Designing a minibinder against a Streptococcus equi transcriptional regulator

The binder covers a largely hydrophobic surface of helices and loops, with a few acidic side chains, on the transcriptional regulator from the ATPase CF(0) region of Streptococcus equi.

Target sequence: MAFFDYSQALKVGQIDIKNARLKAGKTQKELAKLIGVTKQTIINYEKGTTEPSWDRLQEIATALNVDIDTLFPYNILGEKKRL

Starting binder, 94 residues: SRRRLSSRRIKEIIEELRRQGITDRDELRRRARRRLEREFPGVFRRTPSEIYDELEREARRSGSPSELNEFLNFLFEEFPYLAIALMAYGARRQ

The predicted pose of the binder on its target:
Amino acid sequence: MAFFDYSQALKVGQIDIKNARLKAGKTQKELAKLIGVTKQTIINYEKGTTEPSWDRLQEIATALNVDIDTLFPYNILGEKKRL
Amino acid sequence: SRRRLSSRRIKEIIEELRRQGITDRDELRRRARRRLEREFPGVFRRTPSEIYDELEREARRSGSPSELNEFLNFLFEEFPYLAIALMAYGARRQ
């Protein structure tokens, strides 16, 4: 794909940590412990009030035993993935 | 002095790794990540928003505003979710 439609970027770039955490059967406290942050930090990531760094996103994916693309609920076509 | 984060330099690094014969995509990503962390310490500890803002500033400073868009399309081949996150931030600013 040579060009990406910016109007779709807001959708496909959405990150849904809460859904991935719940599917992995982890509480916010458990995820926080696994990646070395506070529970409040996990709450803020899930609310969207604090943006995680790229390293933090990879640590979350690793802690939940998923690939980083699992944190993105939409595929590159803007369709919601079935997890 | 610290090197400014630039899309041109990031692309050069990835292209150098390809010229070394690294064809496996996962191996290319691992090596690119290691090289980028060495040349731009702490880059992966930044948020997508912080990275986008710095790349845009450098593209404007160098007089090549199309450089960022060309880079994001290039990056999409190698790091698609990073490219998508950066493009999403750019879309919010429009």
């Amino acid at each position: 794909m040579a060009f990406f439609d910016y109007s779709q970027a807001l959708k496909v770039g959405q990150i849904d940590i809460k859904n991935a955490r719940l599917k992995a059967g982890k509480t916010q406290k458990e995820l926080a412990k696994l990646i070395g942050v506070t529970k409040q930090t996990i709450i803020n990531y899930e609310k969207g009030t604090t943006e995680p760094s790229w390293d933090r996103l990879q640590e979350i994916a690793t802690a939940l035993n998923v690939d980083i693309d699992t944190l993105f609920p939409y595929n590159i076509l803007g369709e919601k993935k079935r997890l | 002095s610290r090197r400014r984060l630039s899309s041109r330099r990031i692309k050069e690094i990835i292209e150098e790794l390809r010229r070394q014969g690294i064809t496996d995509r996962d191996e290319l990503r691992r090596r690119a990540r290691r090289r980028l962390e060495r040349e731009f310490p702490g880059v992966f500890r930044r948020t997508p928003s912080e990275i986008y803002d710095e790349l845009e500033r450098e593209a404007r400073r160098s007089g090549s505003p199309s450089e960022l868009n060309e880079f994001l399309n290039f990056l999409f081949e190698e790091f698609p979710y990073l490219a998508i996150a950066l493009m999403a931030y750019g879309a919010r600013r429009q």

Structures and binding effects alike are a prediction model's informed guesses, and none has been measured. Each candidate modifies the running best and is compared with it, replacing it only if it does better. Substituted residues always belong to the binder, and the partners they touch belong to the target.

1. Binder Ser49 hydrogen-bonds to target Glu51, and Leu72 grazes Tyr6. Is S49N/L72F predicted to be beneficial, detrimental or neutral? Detrimental. The model cannot place this candidate reliably. The longer asparagine may misalign the hydrogen bonds, though either substitution could be responsible.

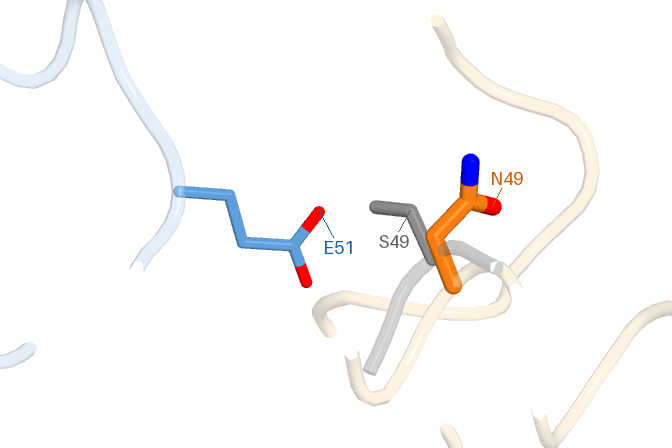
S49N beside target Glu51, with the old side chain gray, the new one orange and target residues blue. These views use one predicted model apiece and draw its polar contacts as dashes; the discussion ignores those that don't recur across predictions.

2. Arg46 makes a backbone hydrogen bond with target Trp54, and Arg92 rests against Leu10. Would R46F/R92V change predicted binding? Yes, it weakens. No dependable pose emerges, so the contacts cannot say which substitution matters.

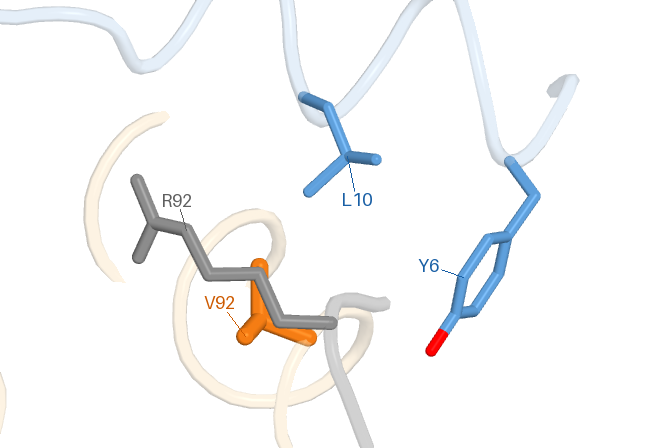
R92V with target Tyr6 and Leu10.

3. Ser49 bonds to target Glu51, while Met87 lies against Phe4 and Tyr6. Does S49K/M87L leave computed binding increased, decreased or unchanged? Decreased, with an uncertain pose. Lysine complements glutamate in charge but may be too long to replace serine, and branched leucine may fit less well than flexible methionine.

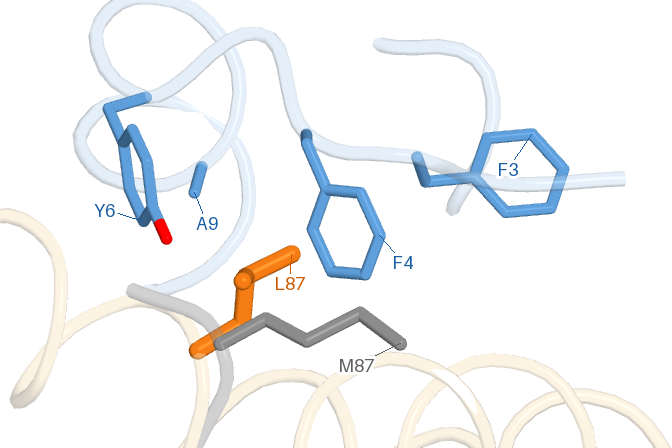
M87L among target Phe3, Phe4, Tyr6 and Ala9.

4. R46Q/R92V revisits the backbone bond to target Trp54 and the contact with Leu10. What is the predicted outcome? Essentially unchanged binding. Gln46 keeps the bond, while Val92 only brushes Leu10. Candidate 2 differs solely in having Phe46, which implicates that ring and suggests that a flexible polar residue suits this loop position.

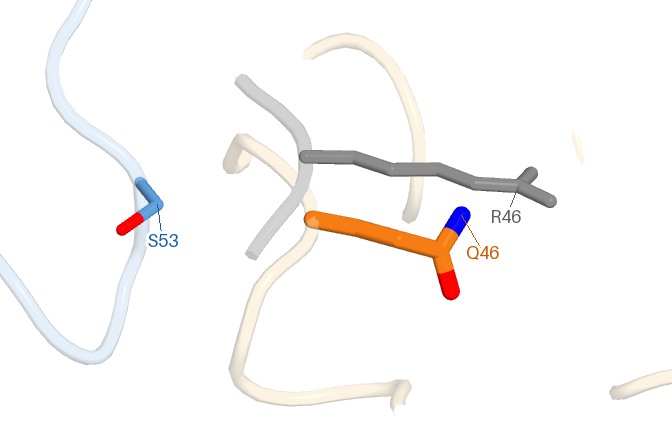
R46Q near target Ser53.

5. Thr47 leans on target Glu51, and Ser49 hydrogen-bonds to it. Is T47F/S49H a good or bad idea for binding? Bad, as predicted binding drops sharply. The pose is unreliable, but two rings in place of small hydroxyl-bearing side chains plausibly crowd the glutamate.

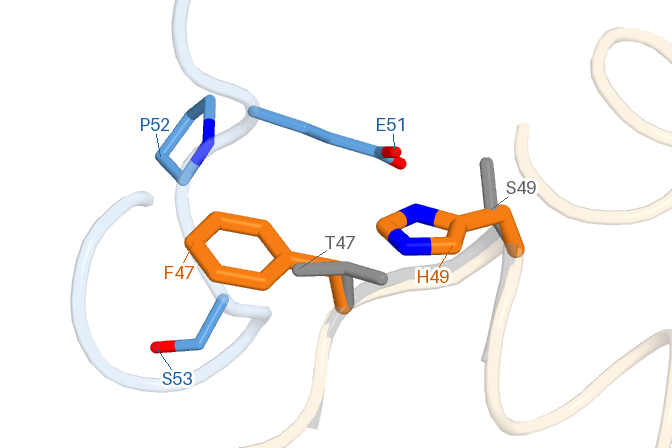
T47F/S49H, laid onto the earlier design's pose, with target Glu51, Pro52 and Ser53.

6. Arg45 skims target Ser53 and Asp55, and Tyr81 sits against Asp69 and Phe72. Does R45W/Y81A make the binder less effective? Yes, far less in the model, which finds no trustworthy pose. Removing the tyrosine ring probably leaves a gap, although the tryptophan could also hurt.

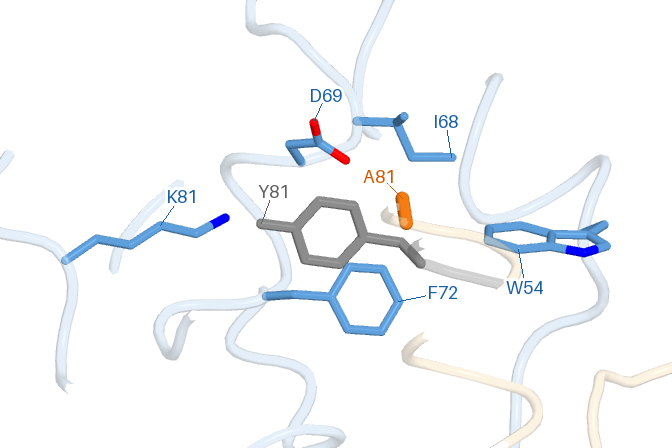
Y81A with target Trp54, Ile68, Asp69, Phe72 and Lys81.

7. Ile51 has no consistent target contact, whereas Leu82 meets Trp54. Which label fits the prediction for I51R/L82I: beneficial, detrimental or neutral? Detrimental, and the placement is doubtful. Arginine might disturb the binder's own fold, or isoleucine might fit the tryptophan poorly.

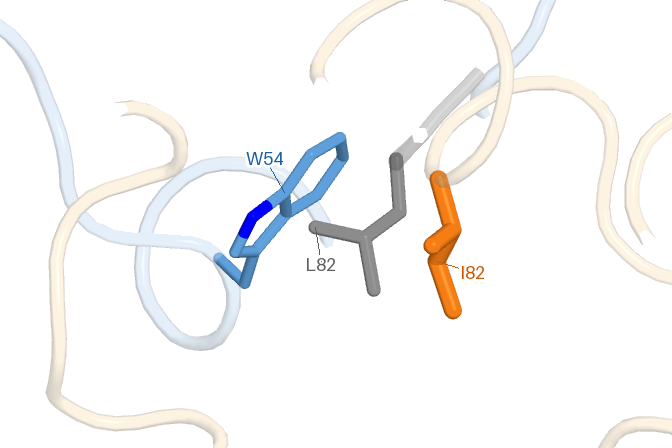
L82I beside target Trp54.

8. Arg33 forms a salt bridge with target Asp55, and Ala88 nestles against Gly13. Would R33K/A88G be expected to bind any differently? No, essentially no differently. Lys33 preserves the bridge, and Gly88 lightly touches Ala9, Leu10 and Gly13. Binder Ala91 gains contact with Ala9, perhaps offsetting the lost methyl group.

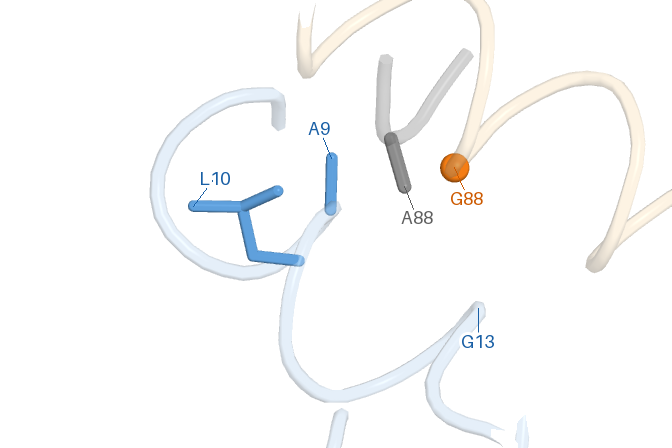
A88G with target Ala9, Leu10 and Gly13.

9. Phe76 contacts target Ile76, and Ala91 contacts Tyr6 and Leu10. Is modelled binding increased, decreased or unchanged by F76H/A91S? About unchanged. His76 still reaches target Ile76, while Ser91 only grazes Tyr6, Ala9 and Leu10. New contacts from binder Tyr81 to Trp54 and Ile68 may compensate.

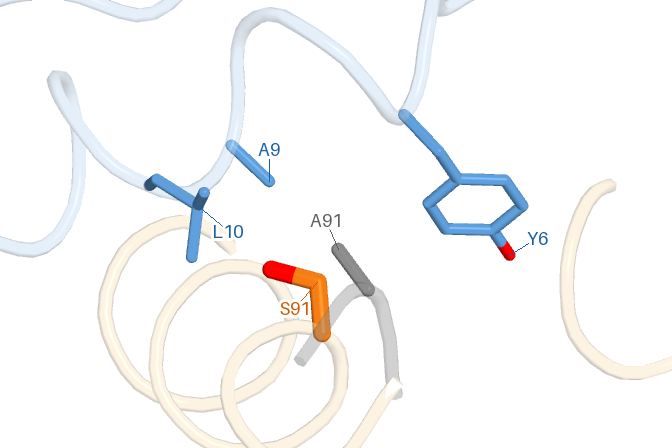
A91S with target Tyr6, Ala9 and Leu10.

10. Phe44 shares a backbone hydrogen bond with target Asp55, and Ala88 faces Gly13. How does F44K/A88M fare in the prediction? Binding is impaired, and no clear pose forms. The loop may miss its aromatic ring, or methionine may be too large so close to the target helix.

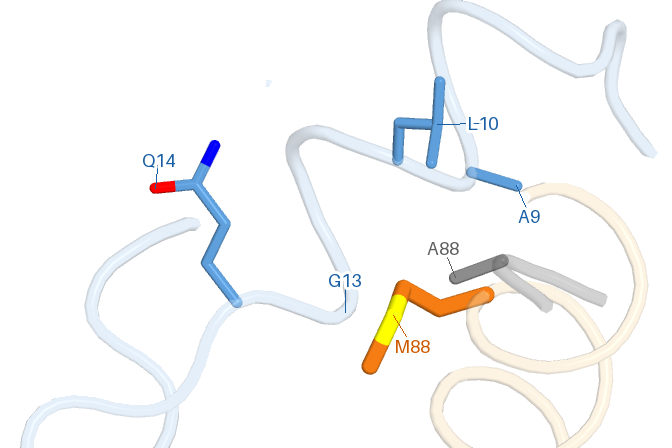
A88M with target Ala9, Leu10, Gly13 and Gln14.

11. Arg46 bonds to the backbone of target Trp54, and Thr47 touches Glu51. Is R46W/T47Y a good or bad idea? Bad, since expected binding drops. The pose is unresolved, but the result echoes candidates 2 and 5, which also put rings at these loop positions.

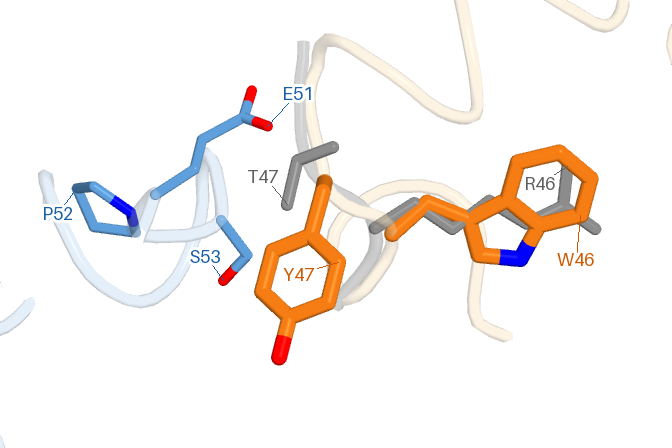
R46W/T47Y with target Glu51, Pro52 and Ser53.

12. Phe44 pairs with the backbone of target Asp55, and the terminal Gln94 just reaches Tyr6. Does F44L/Q94D render the binder less effective? Yes, by prediction, and its position becomes uncertain. Hydrophobicity alone may be insufficient at position 44, though the added negative charge is another possible cause.

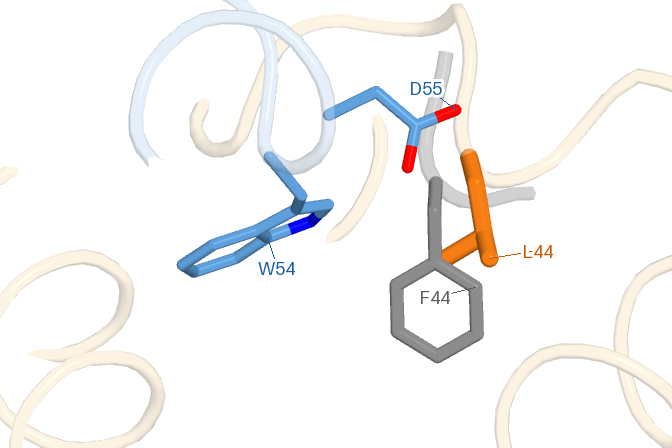
F44L near target Trp54 and Asp55.

13. Phe44 bonds to target Asp55 through the backbone, and Met87 covers Phe4 and Tyr6. Is F44K/M87I computed to be beneficial, detrimental or neutral? Detrimental, without a credible pose. Lys44 offers no evident benefit near the aspartate, and another branched replacement for Met87 accompanies a loss, but their effects cannot be separated.

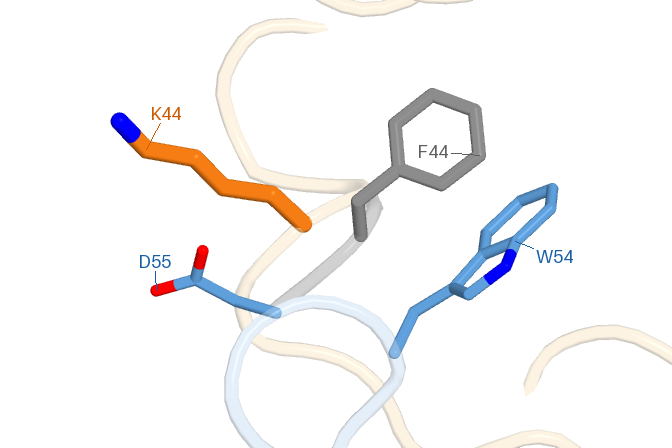
F44K near target Trp54 and Asp55.

14. Arg33 makes its salt bridge to target Asp55, while Arg57 has no lasting partner on the target. Would R33Y/R57E alter predicted binding? Yes, it strengthens, and this candidate becomes the running best. Tyr33 gives up the bridge and only brushes Trp54, Glu57 stays off the interface, and binder Phe76 gains contact with Phe4. The bridge appears dispensable, but these contacts do not readily explain the gain.

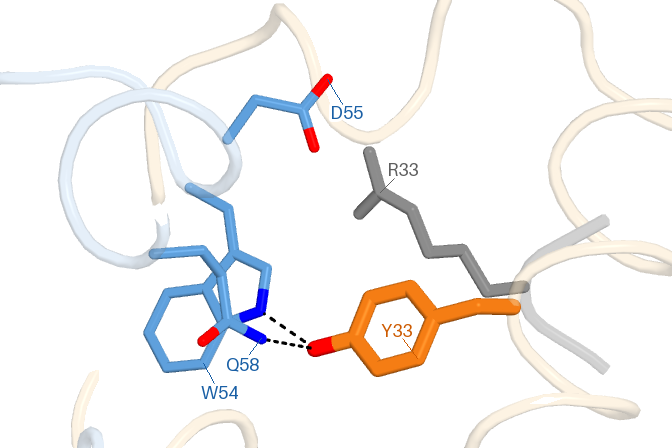
R33Y with target Trp54, Asp55 and Gln58.

15. Leu82 rests against target Trp54, and Ala88 against Gly13. Does L82I/A88G leave predicted binding increased, decreased or unchanged? Greatly decreased. Ile82 still meets Trp54, Gly88 skims Ala9 and Gly13, and binder Ala85 and Ala91 pick up Trp54 and Ala9 respectively, so the contacts explain little. Candidates 7 and 8 cast suspicion on isoleucine, although both substitutions are less favorable for a helix than the residues they replace.

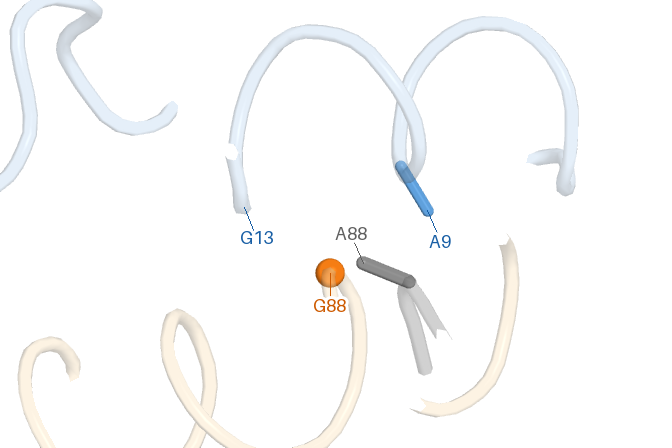
A88G with target Ala9 and Gly13.

16. Phe44 now lies against target Trp54 besides bonding to Asp55, and Glu78 makes no regular target contact. What is the modelled outcome of F44W/E78V? Improved binding, and both substitutions are carried forward. Trp44 keeps those contacts and adds a backbone hydrogen bond with Trp54, while Val78 remains off the interface. A larger ring may seat the loop better, consistent with the losses involving lysine and leucine, though Val78 could contribute indirectly.

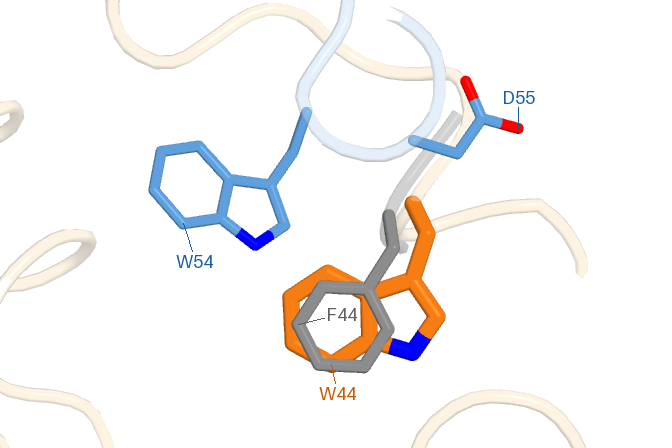
F44W beside target Trp54 and Asp55.

17. Ala85 touches target Phe72, and Ala91 touches Tyr6 and Leu10. Is A85V/A91I a good or bad idea? Good, as predicted affinity rises, making this the running best. Val85 retains Phe72, Ile91 settles on Leu10, and binder Ala88 shifts from Gly13 to Ala9 and Leu10. The larger side chains probably fill the hydrophobic interface more fully, though neither can be credited alone.

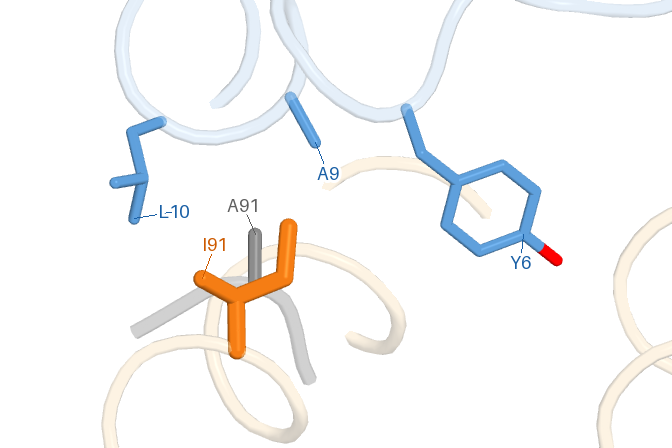
A91I with target Tyr6, Ala9 and Leu10.

18. Arg46 holds the backbone of target Trp54, and Met87 lies against Phe4 and Tyr6. Does R46I/M87R make the binder less effective? Yes, much less in the prediction. Ile46 merely grazes Ser53 and Trp54, and Arg87 finds no stable partner. Binder Trp44 and Thr47 lose hydrogen bonds to Trp54 and Glu51 respectively, and Phe76 leaves Phe4, despite new contacts from Tyr33 and Trp44 to Asp55. Branching may distort the loop, while a charge probably suits the aromatic patch poorly.

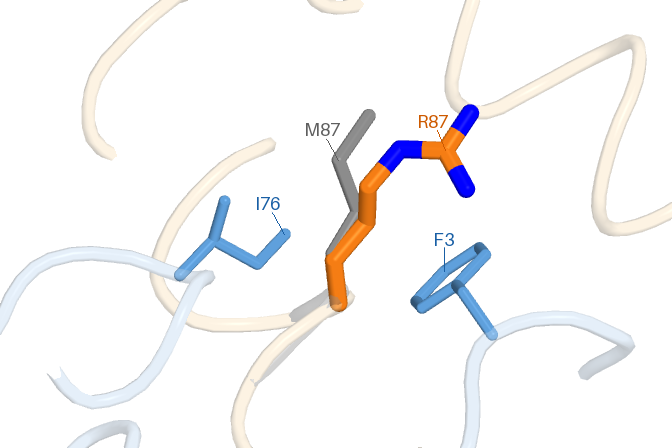
M87R with target Phe3 and Ile76, the old binder laid onto the new pose.

19. Arg45 lightly touches target Ser53 and Asp55, and Ala88 fits against Ala9 and Leu10. Is R45K/A88I predicted to be beneficial, detrimental or neutral? Strongly detrimental. Lys45 gains a salt bridge with Asp55, Ile88 keeps alanine's partners, and binder Phe76 and Tyr81 find additional ones. However, Met87 loses Phe4 and Tyr6, and Ile91 loses Leu10, suggesting that the bulkier residue at 88 props the helix away from the target.

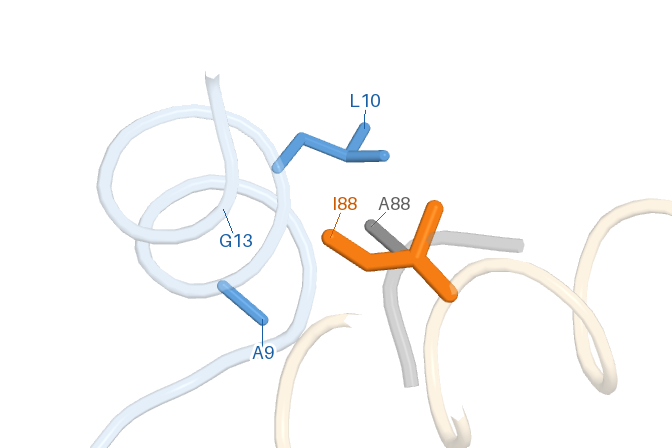
A88I with target Ala9, Leu10 and Gly13.

The overall best is candidate 17, carrying R33Y/F44W/R57E/E78V/A85V/A91I. Its interface is modelled with confidence, and its predicted binding is far better than the starting design's.

Final binder: SRRRLSSRRIKEIIEELRRQGITDRDELRRRAYRRLEREFPGVWRRTPSEIYDELEEEARRSGSPSELNEFLNFLFEVFPYLAIVLMAYGIRRQ

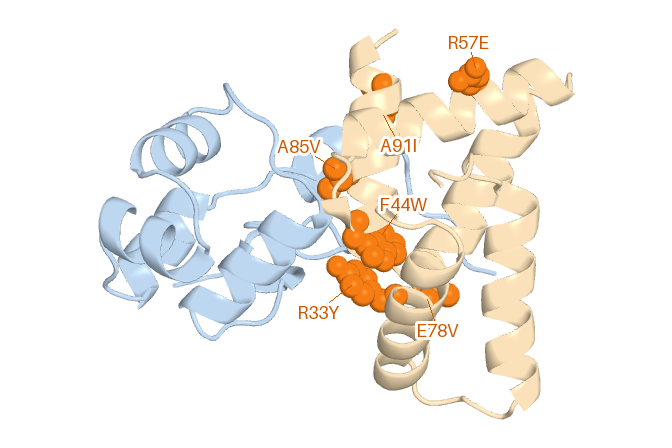
The whole final complex, with the target pale blue, the binder pale orange and side chains that differ from the start as orange spheres.

The predictions favor two anchors, although paired substitutions leave most individual preferences tentative. The first is binder positions 44 to 49, which hydrogen-bond to target Glu51 and the backbone of Trp54 and Asp55. This stretch does best with a large aromatic residue at 44, a flexible polar one at 46, and small Thr47 and Ser49 flanking Pro48. The second is the binder's last helix, with aromatic Tyr81 against target Asp69, Phe72 and Ile76, Leu82 against Trp54, and flexible Met87 against Phe4 and Tyr6. Aliphatic Ile84, Val85 and Ile91 fill out this face, while alanine suits the tight space at 88.

The predictions discourage rings at 46 and 47, larger residues at 49 and 88, isoleucine at 82, loss of the ring at 44 or 81, and branching or charge at 87. A salt bridge to target Asp55 appears to matter less than backbone pairing and a close hydrophobic fit.